# Side-chain changes in a minibinder against HUB1

The binder covered a patch of the ubiquitin-like modifier HUB1 made mostly of loop, with a short piece of helix, where aromatic and aliphatic side chains sat among charged ones. All structures and binding effects described here were computed, and none was measured.

Target sequence: MSKEGSSGSSIGEFEEEEEEHLSSPSPSTPEESTMVSMIEVIANDRLGRKVRVKCSPEDTVGDLKKLIAAQTGTDPSKIQLKKWYTIYKDHITLADYEIHDGMSLEMY

Starting minibinder, 72 residues: SIEELRRIYERVRARPESFSEEELEEIFKRVAEAAQRADGEAERFYLRMRKLLRRILREARRARAAARRASQ

The predicted pose of the binder on its target:
């Protein structure tokens, strides 16, 4: 049981395993674990309006922008989402940015 | 460079208590900004570092808060 016994320390943690999983399985069949719960994300615009959107952590930021746009009648290409020094890129998933249920994002 | 930020990240991972919350936040900011500018493989590396640094920052904040309460 000595998980730290391996020299090189947390070998299993830093792992290329995660990186390899990200590279390999993503483009194939997404074994969309239907066990992934939907989350609610809150987009707060600069005018003080809040848009609450139900989405999946597996959605990309671009997908989230489309959901916001549908709710607000706006153009998703005009939406920019930010939080904590991070301007969220369209092609990256909410899970990869660790966007969680109830998280509030700034919309510009 | 990615190598420089990786070295800093490894030092943080080894001894997170030796860094202040402000230092950890600055390192996180630098990695997040690097991820913004990067593409492809470099982008993935920076995002991975960002994720782990966020965890380390949270743990450091939690440990500091607990230590503060223990000394009050």
């Amino acid at each position: 049981m000595s998980k730290e016994g391996s020299s090189g320390s947390s070998i299993g943690e830093f792992e290329e395993e995660e990186e390899e999983h990200l590279s390999s399985p993503s483009p194939s069949t997404p074994e969309e674990s239907t066990m992934v719960s939907m989350i609610e994300v809150i987009a707060n615009d600069r005018l003080g309006r809040k848009v609450r959107v139900k989405c999946s952590p597996e959605d990309t930021v671009g997908d989230l922008k489309k959901l916001i746009a549908a709710q607000t009648g706006t153009d998703p290409s005009k939406i920019q989402l930010k939080k904590w020094y991070t301007i969220y890129k369209d092609h990256i998933t909410l899970a990869d940015y660790e966007i969680h249920d109830g998280m509030s994002l700034e919309m510009y | 460079s990615i190598e420089e930020l990786r070295r800093i990240y490894e030092r943080v991972r080894a001894r997170p208590e030796s860094f202040s919350e402000e230092e950890l936040e600055e390192i996180f900011k630098r990695v997040a900004e690097a991820a913004q500018r990067a593409d492809g493989e470099a982008e993935r590396f920076y995002l991975r570092m960002r994720k782990l640094l966020r965890r380390i920052l949270r743990e450091a904040r939690r440990a500091r808060a607990a230590a503060r309460r223990a000394s009050q």

The binder's helix 2 and the following loop met target Y85, I87 and K89. Its helix 3 reached target T86, K89, H91, I92, Y97 and E98. Each round made one change to the incumbent, the best design up to that point.

## Round 1: A35L

Binder A35, in helix 2, hydrogen-bonded through its backbone to target K89. The A35L variant was predicted to associate far more readily than the start and became the incumbent.

The backbone bond survived while the binder shifted, adding contacts from its A32 to target Y85 and its E43 to target H91, plus a salt bridge from its K51 to target D96. Leucine's nonpolar bulk may have seated the whole interface better.

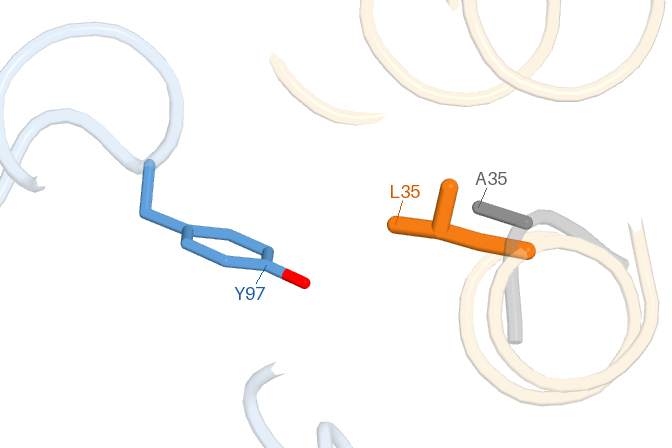
A35L beside target Y97, with the old side chain in gray, the new one in orange and the target residue in blue. Only one of the repeated predictions is pictured each time, with dashes for its possible hydrogen bonds; some don't hold up in repeat predictions, and the text doesn't count them.

## Round 2: K51H

Binder K51, in helix 3, lay against target D96 and E98 and formed a salt bridge with D96. When K51H was introduced, predicted binding declined, so lysine stayed.

Histidine hydrogen-bonded to the target's D96 backbone and touched Y97 and E98, while binder R54 lost its bond to the E98 backbone. Shorter and mostly uncharged, histidine probably could not make up for the lost salt bridge.

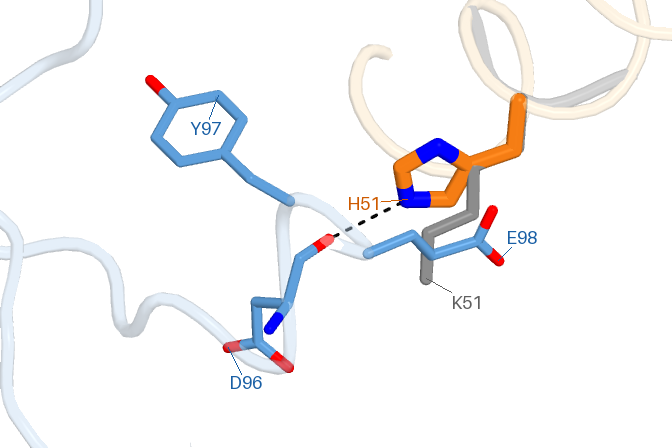
K51H with target D96, Y97 and E98, the old binder overlaid on the new pose.

## Round 3: E43P

Binder E43, in helix 3, formed a salt bridge with target K89, hydrogen-bonded to H91 and rested against H91 and I92. Binding was modelled for E43P, which hurt it severely, and the change was dropped.

The variant could not be placed reliably on the target. Proline removes the carboxylate and can also distort a helix, so either effect could have been responsible.

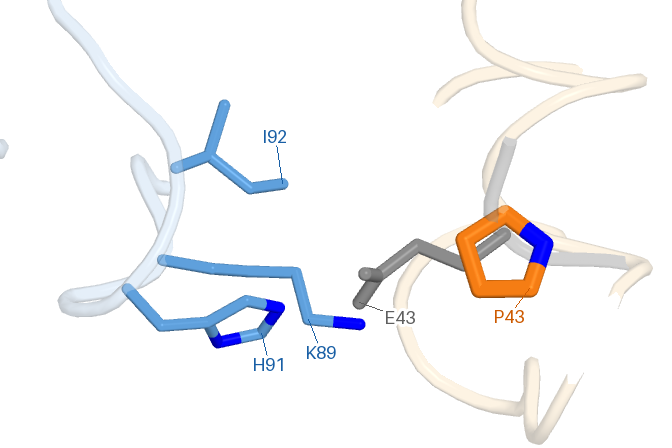
E43P laid onto the earlier pose, with target K89, H91 and I92.

## Round 4: A38G

Binder A38, in the loop after helix 2, made a backbone hydrogen bond to target K89. As for A38G, the binder ended up with about the same predicted binding, and the incumbent stood.

Glycine kept that bond, which needs no side chain, suggesting that alanine's methyl group added little.

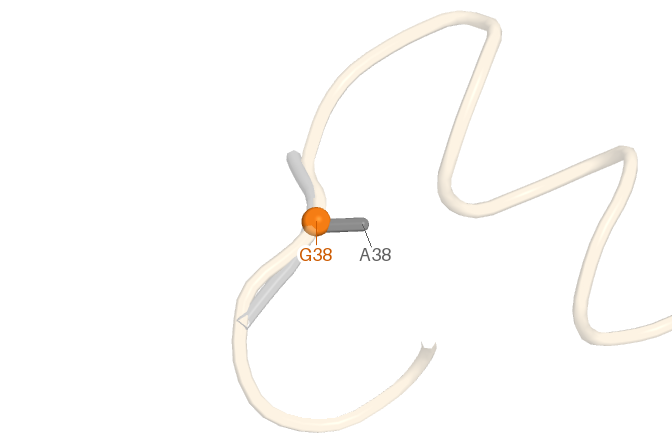
A38G, the old binder overlaid on the new pose, with no target residue near enough to draw.

## Round 5: L47V

Binder L47, in helix 3, nestled against target I92 and Y97. The L47V variant was predicted to associate about as readily as the incumbent and was not kept.

Valine touched target D96 instead, and binder R50 came to lie against Y97. That rearrangement may have compensated for the smaller side chain.

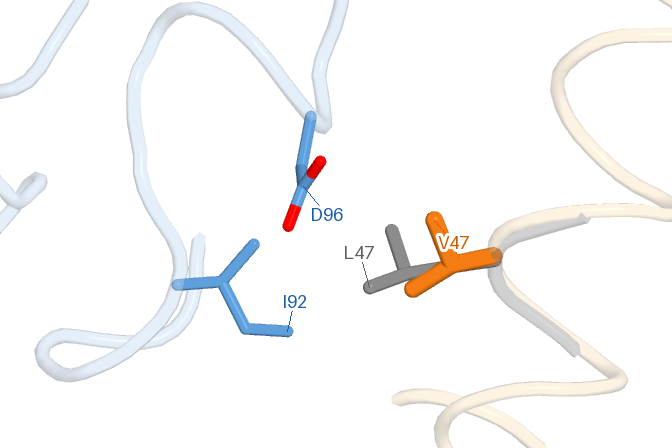
L47V with target I92 and D96, the old binder overlaid on the new pose.

## Round 6: Q36E

Binder Q36, in helix 2, leaned on target I87. When Q36E was introduced, predicted binding held roughly steady, and glutamine remained.

Glutamate still touched I87 and made a backbone hydrogen bond to target K89. The added charge found no salt-bridge partner, and the side chain's identity seemed to matter little.

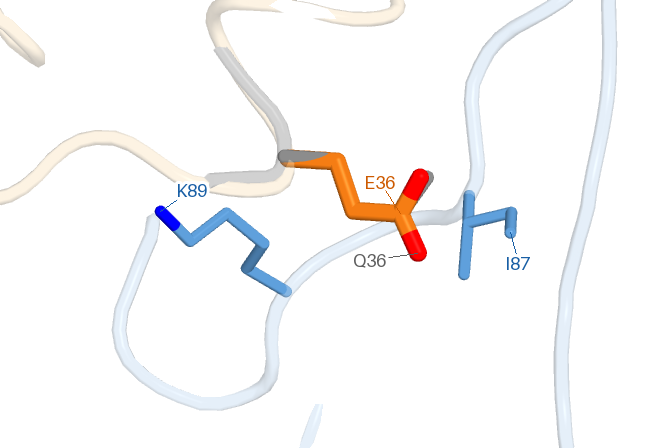
Q36E with target I87 and K89.

## Round 7: A32L

Binder A32, in helix 2, sat against target Y85. Binding was computed for A32L, which weakened it greatly, so alanine was retained.

No dependable bound arrangement emerged. A methyl group lets a helix approach an aromatic ring closely, and leucine probably needed more room than this spot offered.

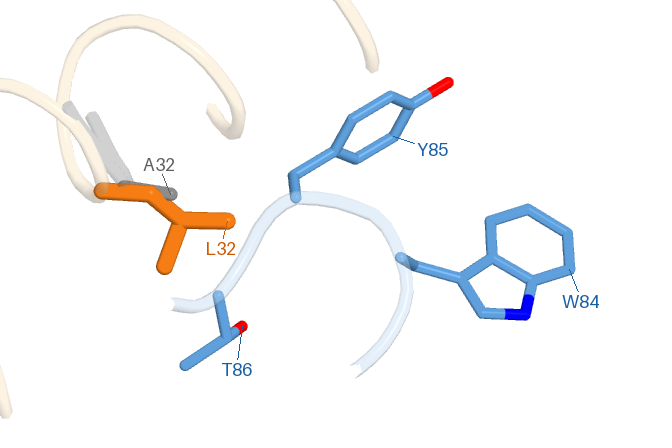
A32L with target W84, Y85 and T86.

## Round 8: L47W

Binder L47 still made its nonpolar contacts with target I92 and Y97. With L47W, the design ended up binding far worse in the prediction and was set aside.

Its position on the target was uncertain. Since valine had been tolerated, the likely problem was that tryptophan's large, rigid rings did not fit.

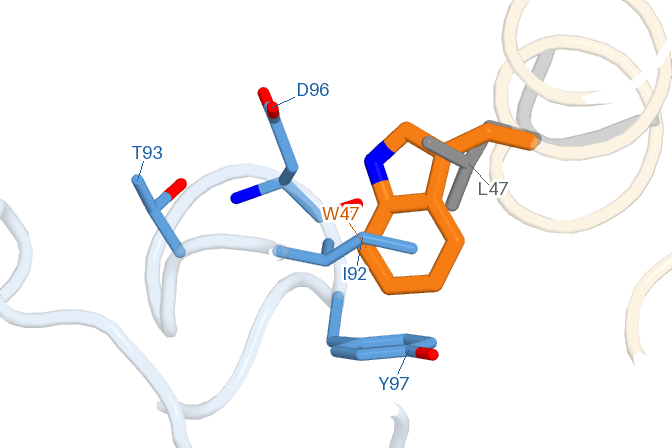
L47W laid onto the earlier pose, with target I92, T93, D96 and Y97.

## Round 9: L35D

Binder L35 held target K89 through a backbone hydrogen bond. The L35D variant was predicted to associate less readily than the incumbent, so leucine stayed.

Aspartate kept the bond and added packing and a salt bridge with K89. Binder E25 moved from target Y85 to W84, and binder R54 lost its bond to the target's E98 backbone. The new ion pair probably did not repay the cost of stripping water from a charge and giving up nonpolar bulk.

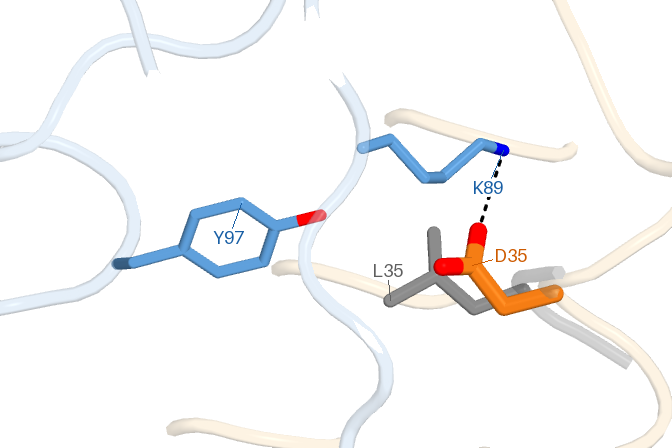
L35D with target K89 and Y97, the old binder overlaid on the new pose.

## Round 10: E43V

Binder E43 tied helix 3 to target K89, H91 and I92. When E43V was introduced, predicted binding fell sharply, and the change was discarded.

No trustworthy complex was obtained. Valine offers nonpolar surface but neither a salt bridge nor a side-chain hydrogen bond, which pointed to the missing carboxylate, although valine also suits helices poorly.

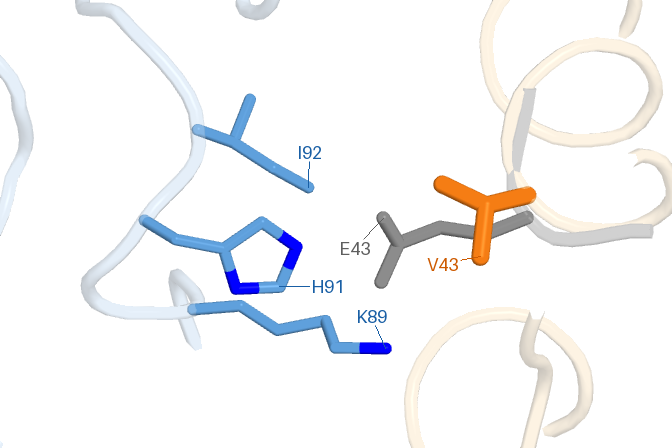
E43V laid onto the earlier pose, with target K89, H91 and I92.

## Round 11: F28R

Binder F28, in helix 2, pressed against target W84 and Y85. Binding was modelled for F28R, which harmed it badly, leaving the incumbent in place.

The variant had no well-defined placement. A long, charged side chain may have been unwelcome in these nonpolar surroundings, disturbing either the interface or the binder's own packing.

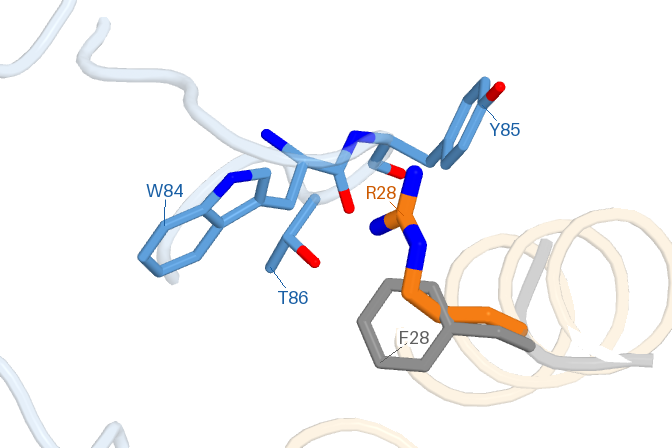
F28R laid onto the earlier pose, with target W84, Y85 and T86.

## Round 12: R54M

Binder R54, in helix 3, formed a salt bridge with target E98 and hydrogen-bonded to its backbone. As for R54M, predicted binding ended up much as before, and arginine was kept.

Methionine only grazed target Y97 and E98, and binder E25 lost contact with target Y85. The salt bridge apparently contributed little overall, as is common when water competes for both charges.

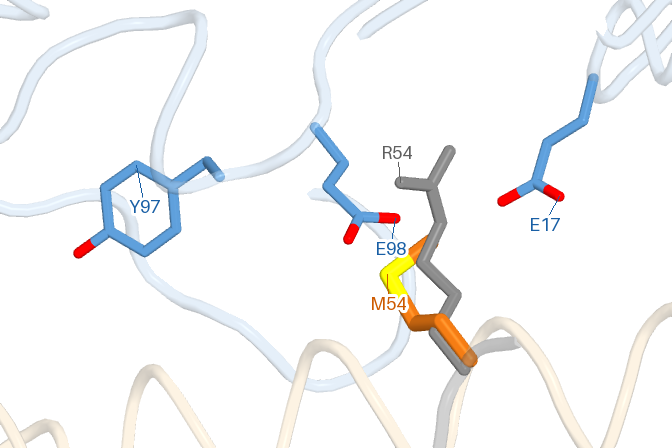
R54M with target E17, Y97 and E98, the old binder overlaid on the new pose.

## Round 13: I56A

Binder I56, in helix 3, had no consistent contact with the target. The I56A variant was predicted to associate more readily and became the incumbent, carrying A35L with it.

Alanine made no lasting contact either, though binder E25 gained one with target W84. The contacts did not clearly explain the gain, which may have been indirect.

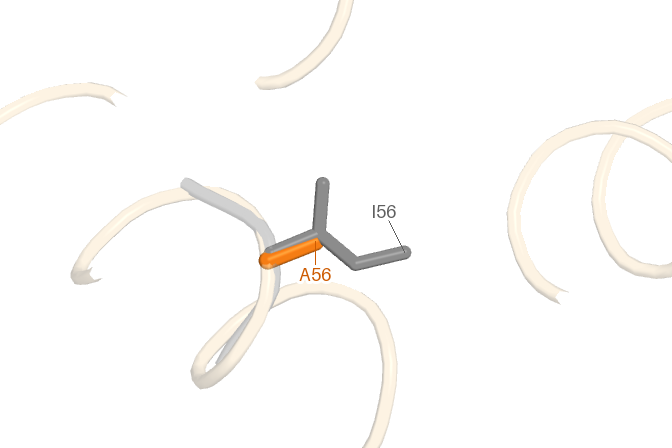
I56A, with no target residue near enough to draw.

## Round 14: E43A

In the new incumbent, binder E43 still engaged target K89, H91 and I92. When E43A was introduced, predicted binding dropped steeply, so glutamate stayed.

The bound arrangement was again unreliable. Because alanine is small and favors helices, the simplest explanation for all three replacements was loss of glutamate's interactions with the target.

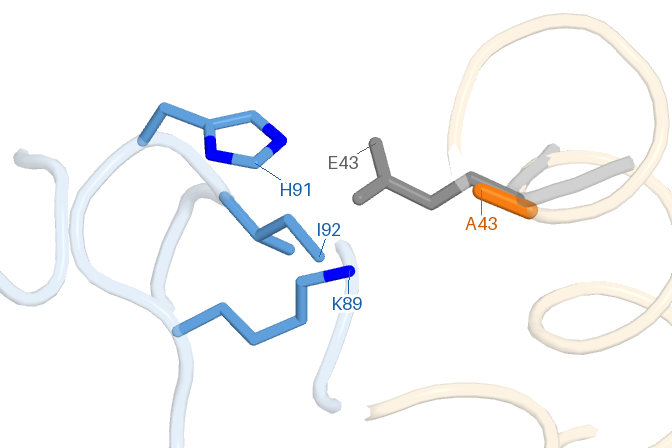
E43A laid onto the earlier pose, with target K89, H91 and I92.

## Round 15: Q36A

Binder Q36 touched target I87 and, in this incumbent, made a backbone hydrogen bond to K89. Binding was computed for Q36A, which neither helped nor hurt appreciably, and the change was not adopted.

The binder shifted, and alanine only brushed target K89. Together with Q36E, this suggested that glutamine's contacts were dispensable.

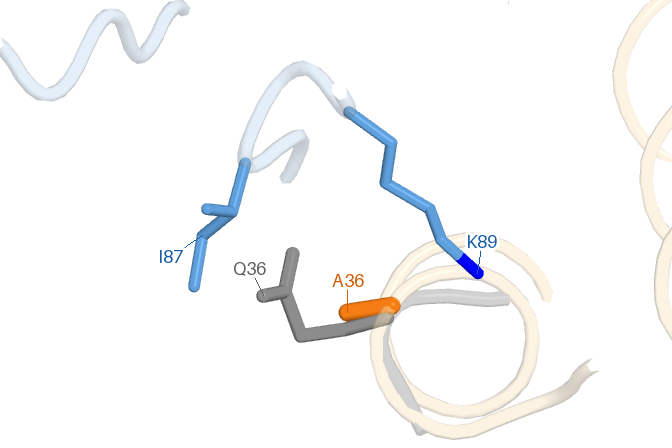
Q36A with target I87 and K89, the old binder overlaid on the new pose.

## Round 16: F28I

Binder F28 still lay against target W84 and Y85. With F28I, the design ended up binding better in the prediction and became the incumbent.

Isoleucine had no persistent target contact. The binder moved, its E25 losing a hydrogen bond and packing with target Y85, and its R50 losing packing with target T86. These losses did not explain the improvement. Unlike arginine, isoleucine kept the site nonpolar, and being smaller than phenylalanine it may have let helix 2 settle better.

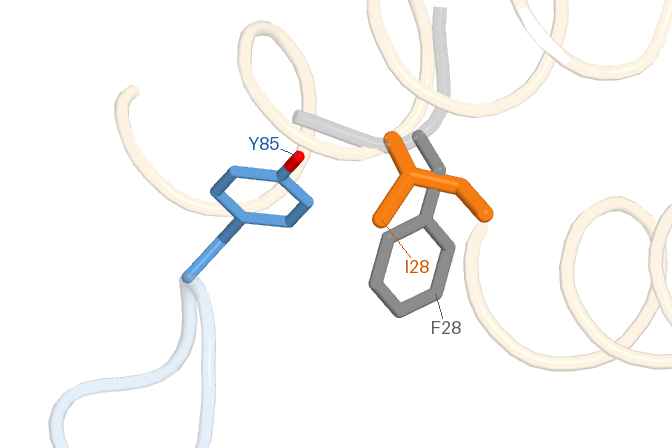
F28I with target Y85, the old binder overlaid on the new pose.

## What HUB1 wants from a binder

The best design overall was F28I/A35L/I56A. It was predicted to bind far better than the start, with a confidently modelled interface.

Final sequence: SIEELRRIYERVRARPESFSEEELEEIIKRVAEALQRADGEAERFYLRMRKLLRRALREARRARAAARRASQ

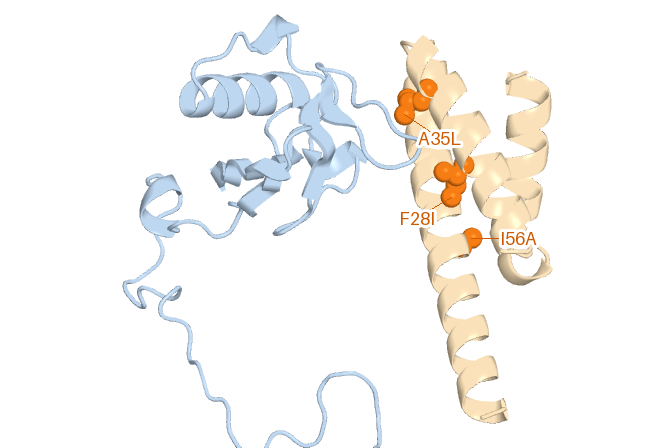
The whole final complex, with the target pale blue, the binder pale orange and the side chains that differ from the start as orange spheres.

The predictions favored glutamate at binder position 43, facing target K89, H91 and I92, with the backbones of binder residues 35 and 38 also holding K89. They preferred lysine to histidine at position 51, opposite target D96 and E98. Binder K29 and R50 also lay in the final interface but were never varied.

At the binder's nonpolar sites, the predictions favored particular sizes: alanine at 32 against target Y85, leucine at 35, and leucine or valine at 47. Isoleucine at 28 and alanine at 56 were preferred despite lacking steady target contacts, while positions 36, 38 and 54 tolerated the replacements tried.

The predictions argued against removing the carboxylate at 43, crowding 32 or 47, and placing arginine at 28 or aspartate at 35, even though that aspartate gained a salt bridge.